# Reshaping a minibinder for Anopheles AGAP008398-PA

The target is AGAP008398-PA, an Anopheles protein, or possibly one domain of it. Its site is mostly helical, running from a hydrophobic N-terminal stretch to a patch of aromatic and aliphatic side chains bordered by charged ones.

Target sequence: MQSLQIVFVVLLAAVSTMEQHEIAKSLAEQCRAELGGELPEDFATKMRLGDLTLDSETAKCTIQCMFAKVGFTLESGAANRDVLIAKLSKGNPTAKAEAFADVCENNEGETACDKAFSLYQCYHKNKSIFD

Starting minibinder, 89 residues: DFDYFDNFFKDANPKIVKKFKSIKIILIAMLIITFIYENIIERIEKEEEDDEGDEEEKEELEKIKKILERIFIIIMSKFIKEIIKILNQ

Predicted complex (target, then binder):
Amino acid sequence: MQSLQIVFVVLLAAVSTMEQHEIAKSLAEQCRAELGGELPEDFATKMRLGDLTLDSETAKCTIQCMFAKVGFTLESGAANRDVLIAKLSKGNPTAKAEAFADVCENNEGETACDKAFSLYQCYHKNKSIFD
Amino acid sequence: DFDYFDNFFKDANPKIVKKFKSIKIILIAMLIITFIYENIIERIEKEEEDDEGDEEEKEELEKIKKILERIFIIIMSKFIKEIIKILNQ
């Protein structure tokens, strides 16, 4: 019975991973359609893994659209510190979320899309703060 | 790490959250049944270990054990149907 319980815990984790992938994929397609561009078929997977080759204008602008829809960035592409801390504090000490915001909130770029890509890069470079 | 990603976009698509809700509930129910079943097994073993334990209590526990086994099979069937449904989309 103990091994069967472990199987169901693992299945819950796998189902949660499938859910997260479907959410990201659906939101990315919504944003792609609004922008009118093209994305690689595996865009949502690559974005979740921190793939830095997603540097086309359509990819960067899709990232900004996704971040803005959930409040992670402002329409300008600038990181929203209060939202970053609020969302990253769910499941982490607030001090770790603040440490991350201190490192990544000053995302720079020429356009909103460039700023969002900078935040995306910074997140994946610094997510070990939460280990 | 996925908890952070889930928190980022979760509010953007409640339809997908609802889609996966039923399979999560089924998995949680299966997990709860396995914990209850383990408790019943331990109680049966306790009555056997005492040797002079209550035979009527043991027989009642054996009945409950059989019922849990039947419920588990039914719920497992529903789980398999939900998995096939998700995989076949």
């Amino acid at each position: 019975m103990q091994s069967l319980q472990i199987v169901f815990v693992v299945l819950l984790a796998a189902v949660s991973t499938m859910e997260q992938h479907e959410i990201a994929k659906s939101l990315a397609e919504q944003c792609r359609a609004e922008l009118g561009g093209e994305l690689p078929e595996d865009f949502a997977t690559k974005m979740r893994l921190g793939d830095l080759t997603l540097d086309s204008e359509t990819a960067k602008c899709t990232i900004q659209c996704m971040f803005a829809k959930v409040g992670f960035t402002l329409e300008s592409g600038a990181a929203n510190r209060d939202v970053l801390i609020a969302k990253l504090s769910k499941g982490n000490p607030t001090a770790k979320a603040e440490a991350f915001a201190d490192v990544c909130e000053n995302n720079e770029g020429e356009t909103a899309c460039d700023k969002a890509f900078s935040l995306y890069q910074c997140y994946h470079k610094n997510k070990s703060i939460f280990d | 790490d996925f908890d952070y990603f889930d928190n980022f976009f979760k509010d953007a698509n409640p339809k997908i959250v609802k889609k996966f809700k039923s399979i999560k509930i089924i998995l949680i129910a299966m997990l709860i049944i396995t914990f209850i079943y383990e408790n019943i097994i331990e109680r049966i073993e306790k009555e056997e270990e005492d040797d002079e334990g209550d035979e009527e209590e043991k027989e009642e526990l054996e009945k409950i054990k059989k019922i849990l086994e039947r419920i588990f099979i039914i719920i497992m069937s529903k789980f398999i149907k939900e998995i096939i449904k998700i995989l076949n989309q």

All structures and binding outcomes here are computed estimates, and none has been measured. Each variant is built on, and compared with, the best design so far.

## 1. What do D11Q and I16R do?

Binder D11 forms a salt bridge with target K87, and I16 rests on target E22 and I23. The pair is predicted to be strongly deleterious and is dropped. No reliable bound arrangement emerges; removing a charge pair or adding charge at a packing position could be responsible.

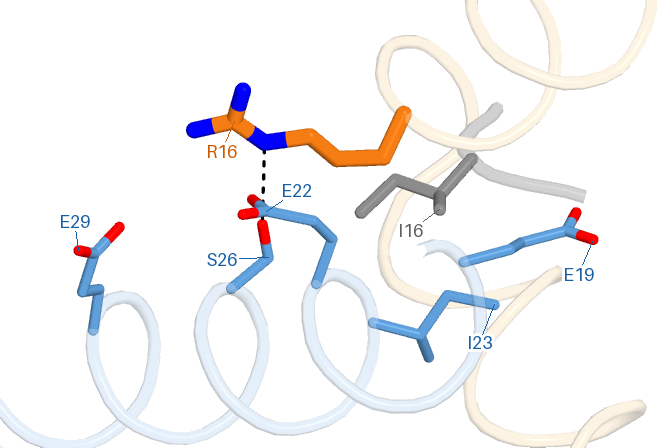
I16R near target E22, I23 and S26, with the old side chain gray, the new one orange and target residues blue. Only one of the repeated predictions is pictured each time, with dashes for its possible hydrogen bonds; the description keeps to bonds found in a majority of the models.

## 2. How do N7E and F8A fare?

Binder N7 touches target K90, while binder F8 meets target F72, L88 and Y123. The variant is expected to be a stronger binder, and both swaps are kept. E7 grazes target Q20, and A8 contacts target F72 and K87. Binder D3 gains bonds to target Y123 and K127, and binder F5 now sits among the target's aromatics. Losing the ring may let helix 1 settle differently, though neither swap is tested alone.

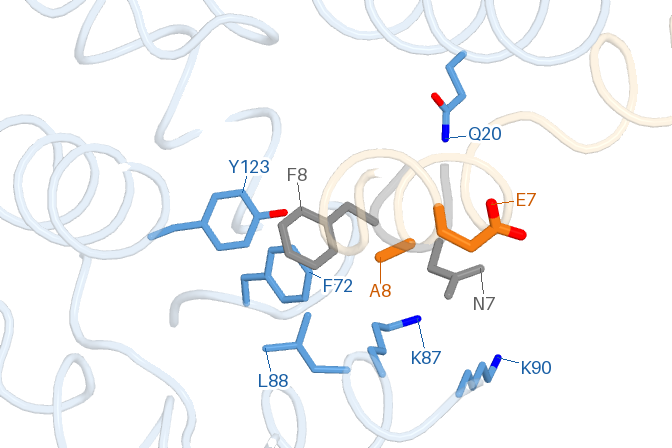
F8A and N7E with target Q20, F72, K87, L88, K90 and Y123.

## 3. What follows from F79V and I86L?

In binder helix 3, F79 brushes target L11 and I86 brushes target M18. The swaps are predicted to be neutral and are not kept. V79 has no lasting contact and L86 still skims M18, suggesting that both positions are peripheral.

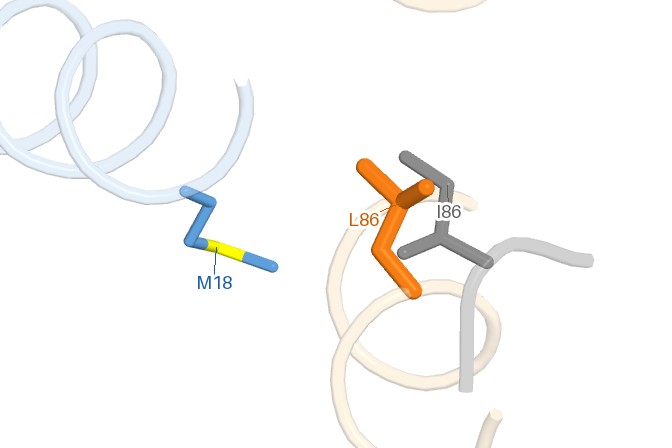
I86L beside target M18.

## 4. What about I23L with F79L?

Binder I23 and F79 lightly touch target V15 and L11, respectively. Predicted binding is about unchanged, so neither swap stays. L23 sits more firmly on V15 and L79 grazes target F8, but lost packing elsewhere along helix 2 may offset any gain.

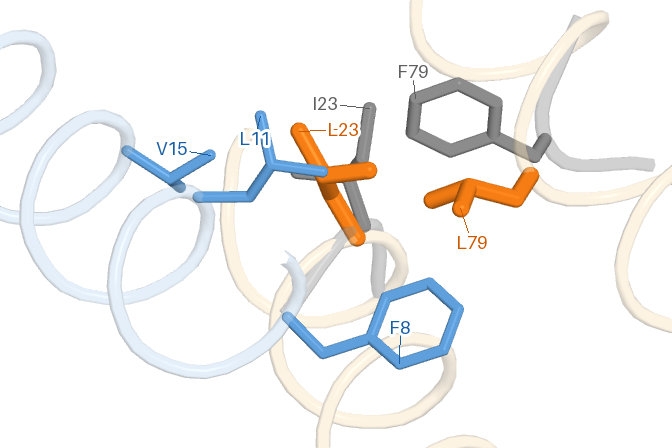
I23L and F79L with target F8, L11 and V15.

## 5. What happens with F9M and A12S?

Binder F9 nestles among target L27, M47, M66, F67 and V70, and A12 touches that same leucine. This variant is predicted to be neutral and is set aside. M9 retains these partners except M47, and S12 keeps its contact. Flexible, nonpolar methionine apparently covers for much of the ring.

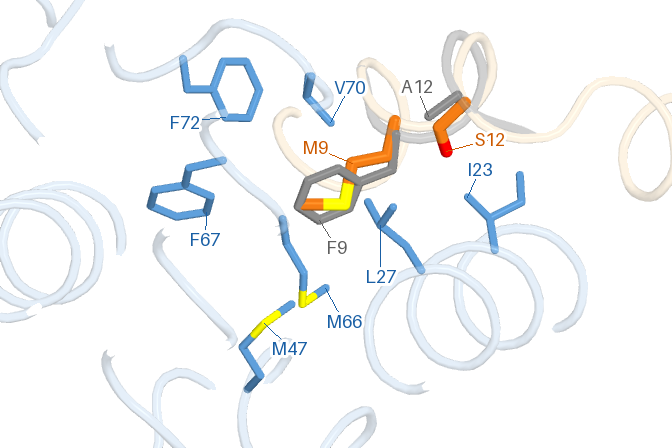
F9M and A12S among target L27, M47, M66, F67 and V70.

## 6. What is the effect of L27F and F79I?

Binder L27, in helix 2, lies against target L11 and L12, while F79 skims L11. Together the swaps are predicted to weaken binding and are discarded. F27 adds target F8 and V15, and I79 reaches F8 too, yet binder I28, T34 and F35 lose contacts. The bulkier ring may disturb how the helices fit together.

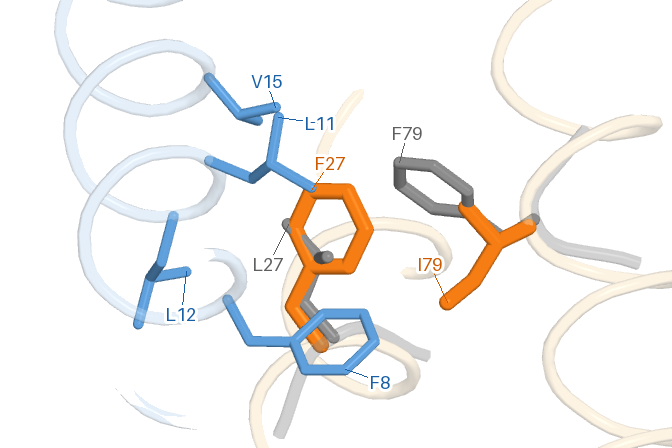
L27F and F79I against target F8, L11, L12 and V15.

## 7. How do F9M, I16L and L27F combine?

Binder F9 occupies the patch around target M66, I16 touches target E22 and I23, and binder L27 meets target L11 and L12. A weaker binder is expected, so nothing is kept. M9 trades target F67 for A24, L16 keeps its partners, and F27 adds target F8 as binder I28 and M30 lose packing. L27F, shared with variant 6, is a plausible but unproven cause.

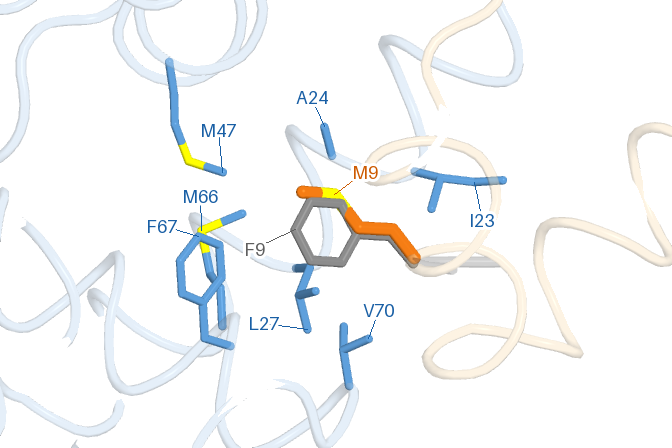
F9M with target A24, L27, M47, M66, F67 and V70.

## 8. What comes of F5H and L27N?

Binder F5 lies among target F67, F72, L84, L88, F100 and Y123, and binder L27 covers target L11 and L12. The combination is predicted to be deleterious and is dropped. H5 leaves the cluster, and binder D3 loses its bonds. N27 touches L12 and hydrogen-bonds to the backbone of target F8, but polar side chains probably suit these oily surfaces poorly.

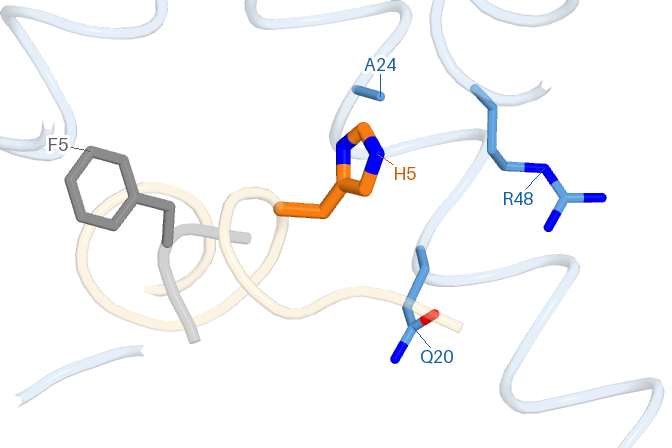
F5H near target Q20, A24 and R48, with the old binder laid onto the new pose.

## 9. Do Y4G, K24R and F72Y matter?

Binder Y4 contacts target N92, Y123 and F130. K24 lies on target L12 and V15 and pairs with E19, and binder F72 touches target F8. The set is predicted to be neutral and is not adopted. G4 keeps the backbone hydrogen bond to Y123, Y72 stays on F8, and R24 adds a hydrogen bond to target S16, perhaps balancing the missing ring at position 4.

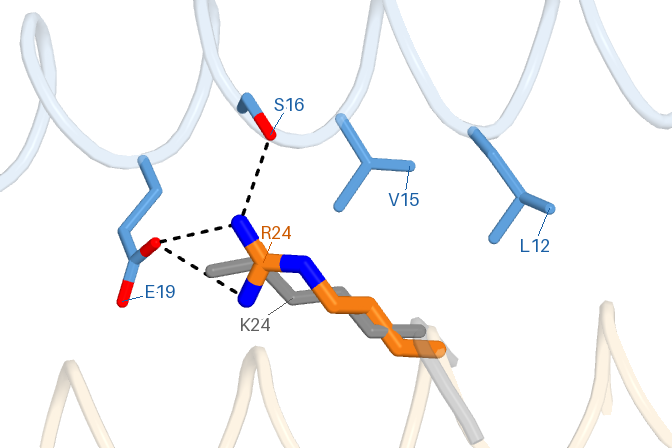
K24R with target L12, V15, S16 and E19.

## 10. What do N13D, L27Q and E38A bring?

Binder N13 and E38 hydrogen-bond to target S26 and Q5, respectively, and binder L27 rests on target L11 and L12. The variant is expected to be a much weaker binder and is discarded. Its placement is too uncertain to read contacts from. Putting a polar group on a hydrophobic face while altering the hydrogen-bonding residues may undermine helix 2.

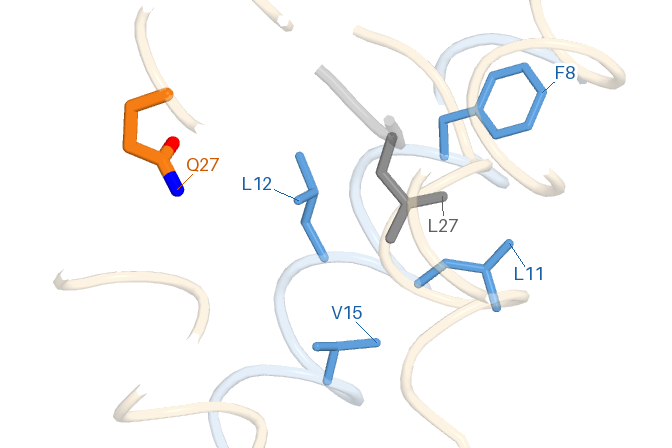
L27Q near target F8, L11, L12 and V15, with the variant laid onto the earlier design's pose.

## 11. How does the design respond to D3H and D11N?

Binder D3 bonds to target Y123 and K127, while D11 forms salt bridges with target K87 and K90. These swaps are predicted to weaken binding and are left behind. H3 only grazes Y123, and N11 only grazes K87. The target's lysines likely favor negatively charged partners.

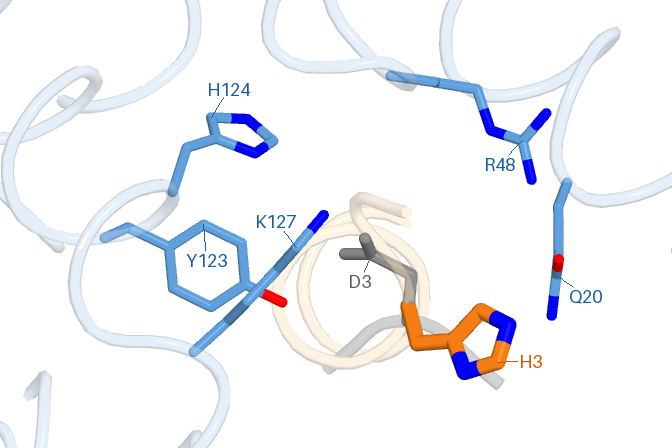
D3H near target Y123, H124 and K127.

## 12. What about D1S with I16L?

Binder D1 skims target Q20, and I16 lies on target E22 and I23. The pair is predicted to be beneficial and joins the best design so far. S1 has no persistent contact, L16 keeps the same partners, and binder I86 settles onto target M18. These modest shifts do not clearly explain the gain.

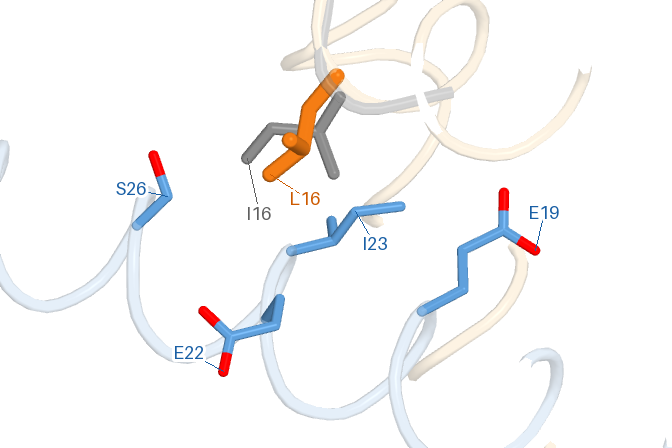
I16L with target E19, E22, I23 and S26.

## 13. Where do F2L, F5M and D6F lead?

Binder F2 has no stable partner, F5 fills the cluster around target F67 and Y123, and D6 touches target Q20 and pairs with R48. The trio is predicted to strengthen binding and is carried forward. L2 reaches target S16 and Q20, M5 contacts M47, F67 and Y123, and F6 spreads over Q20, A24, M47 and R48. The new packing may outweigh the lost salt bridge, though no single swap can be credited.

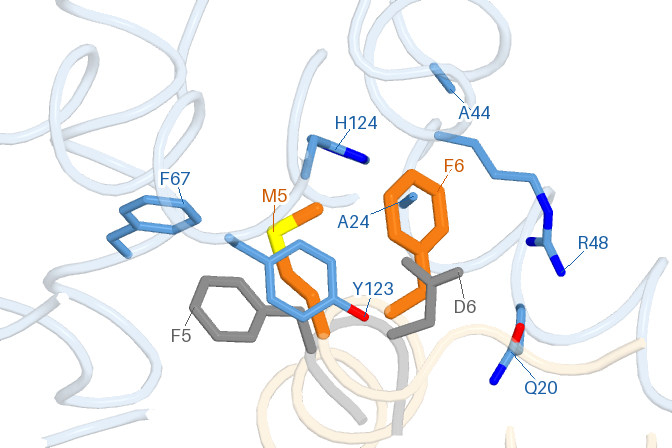
F5M and D6F among target Q20, A24, R48, F67 and Y123.

## 14. What happens with I28A and F72Y?

Binder I28 touches target L12, and binder F72 touches target F8. This variant is expected to be a weaker binder and is dropped. A28 loses its contact, Y72 only brushes F8, and binder T34 and M76 lose contacts too. Since F72Y also appears in variant 9, predicted neutral, shortening I28 is the likelier cause.

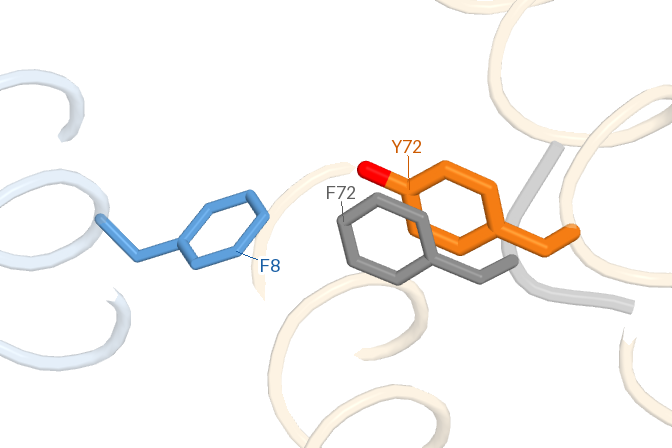
Binder F72Y beside target F8.

## 15. How do Y4P, K18N and F72Y fare?

Binder Y4 lies on target N92 and F130, with a backbone hydrogen bond to Y123. K18 has no regular partner, and binder F72 meets target F8. The swaps are predicted to be deleterious and are not kept. N18 remains unengaged and Y72 stays on F8, but P4 retains only F130. Proline's rigid backbone, which lacks an amide hydrogen, may cost the bond that glycine preserves.

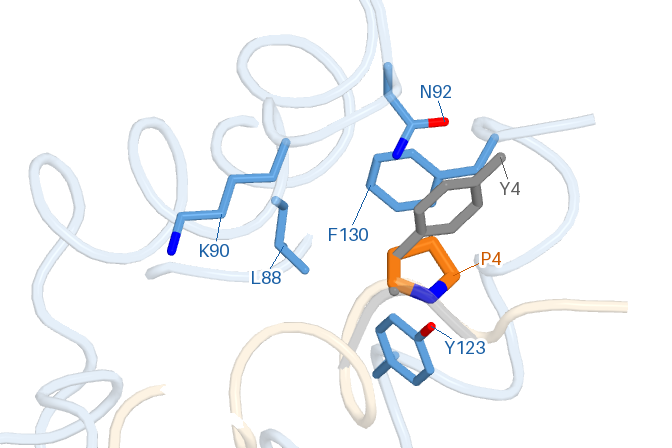
Y4P near target N92, Y123 and F130.

## 16. What do D11N and L27N do together?

Binder D11 pairs with target K87 and K90, and binder L27 now spans target F8, L11, L12 and V15. The pair is predicted to weaken binding greatly and is discarded. N11 holds no steady contact, and N27 merely skims L11. Losing charge pairing and hydrophobic packing in separate regions probably compounds the damage.

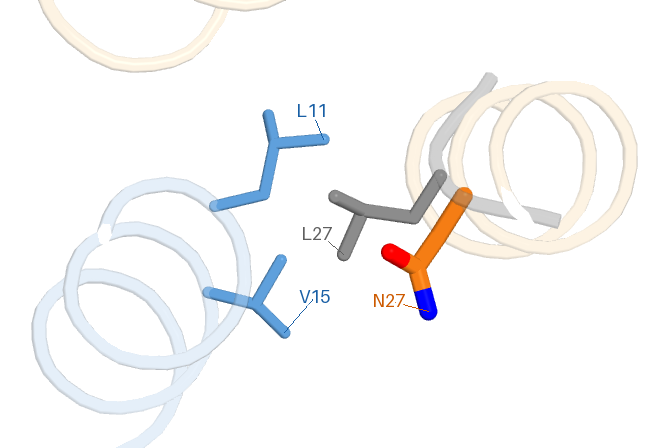
L27N near target L11 and V15, with the old binder laid onto the new pose.

## Which design comes out best?

Variant 13 does, carrying D1S, F2L, F5M, D6F, N7E, F8A and I16L. It is expected to be a much stronger binder than the start, and its interface is modelled with confidence.

Final sequence: SLDYMFEAFKDANPKLVKKFKSIKIILIAMLIITFIYENIIERIEKEEEDDEGDEEEKEELEKIKKILERIFIIIMSKFIKEIIKILNQ

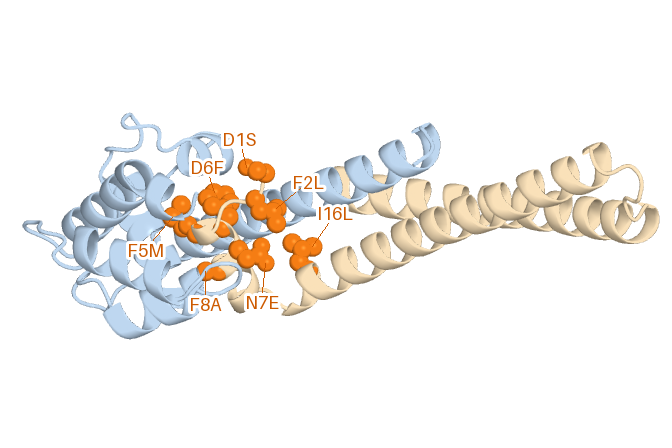
The final complex, with the target pale blue, the binder pale orange and side chains that differ from the start as orange spheres.

## What does this target want from a binder?

Because the swaps come in groups, preferences at single positions are inferences. In and just before binder helix 1, the predictions favor nonpolar L2, M5, F6 and F9 alongside a small A8, with methionine apparently tolerated at 9. They also favor acidic D3 and D11 facing the target's lysines, and a backbone at position 4 that can hydrogen-bond to target Y123.

Along binder helix 2, they favor aliphatic side chains at 16, 27 and 28, with either lysine or arginine at 24 facing target E19. Positions 79 and 86 seem more forgiving. Predicted binding suffers in variants that put a polar or aromatic residue at binder position 27, remove the charge at 3 or 11, or introduce proline at 4, arginine at 16 or alanine at 28.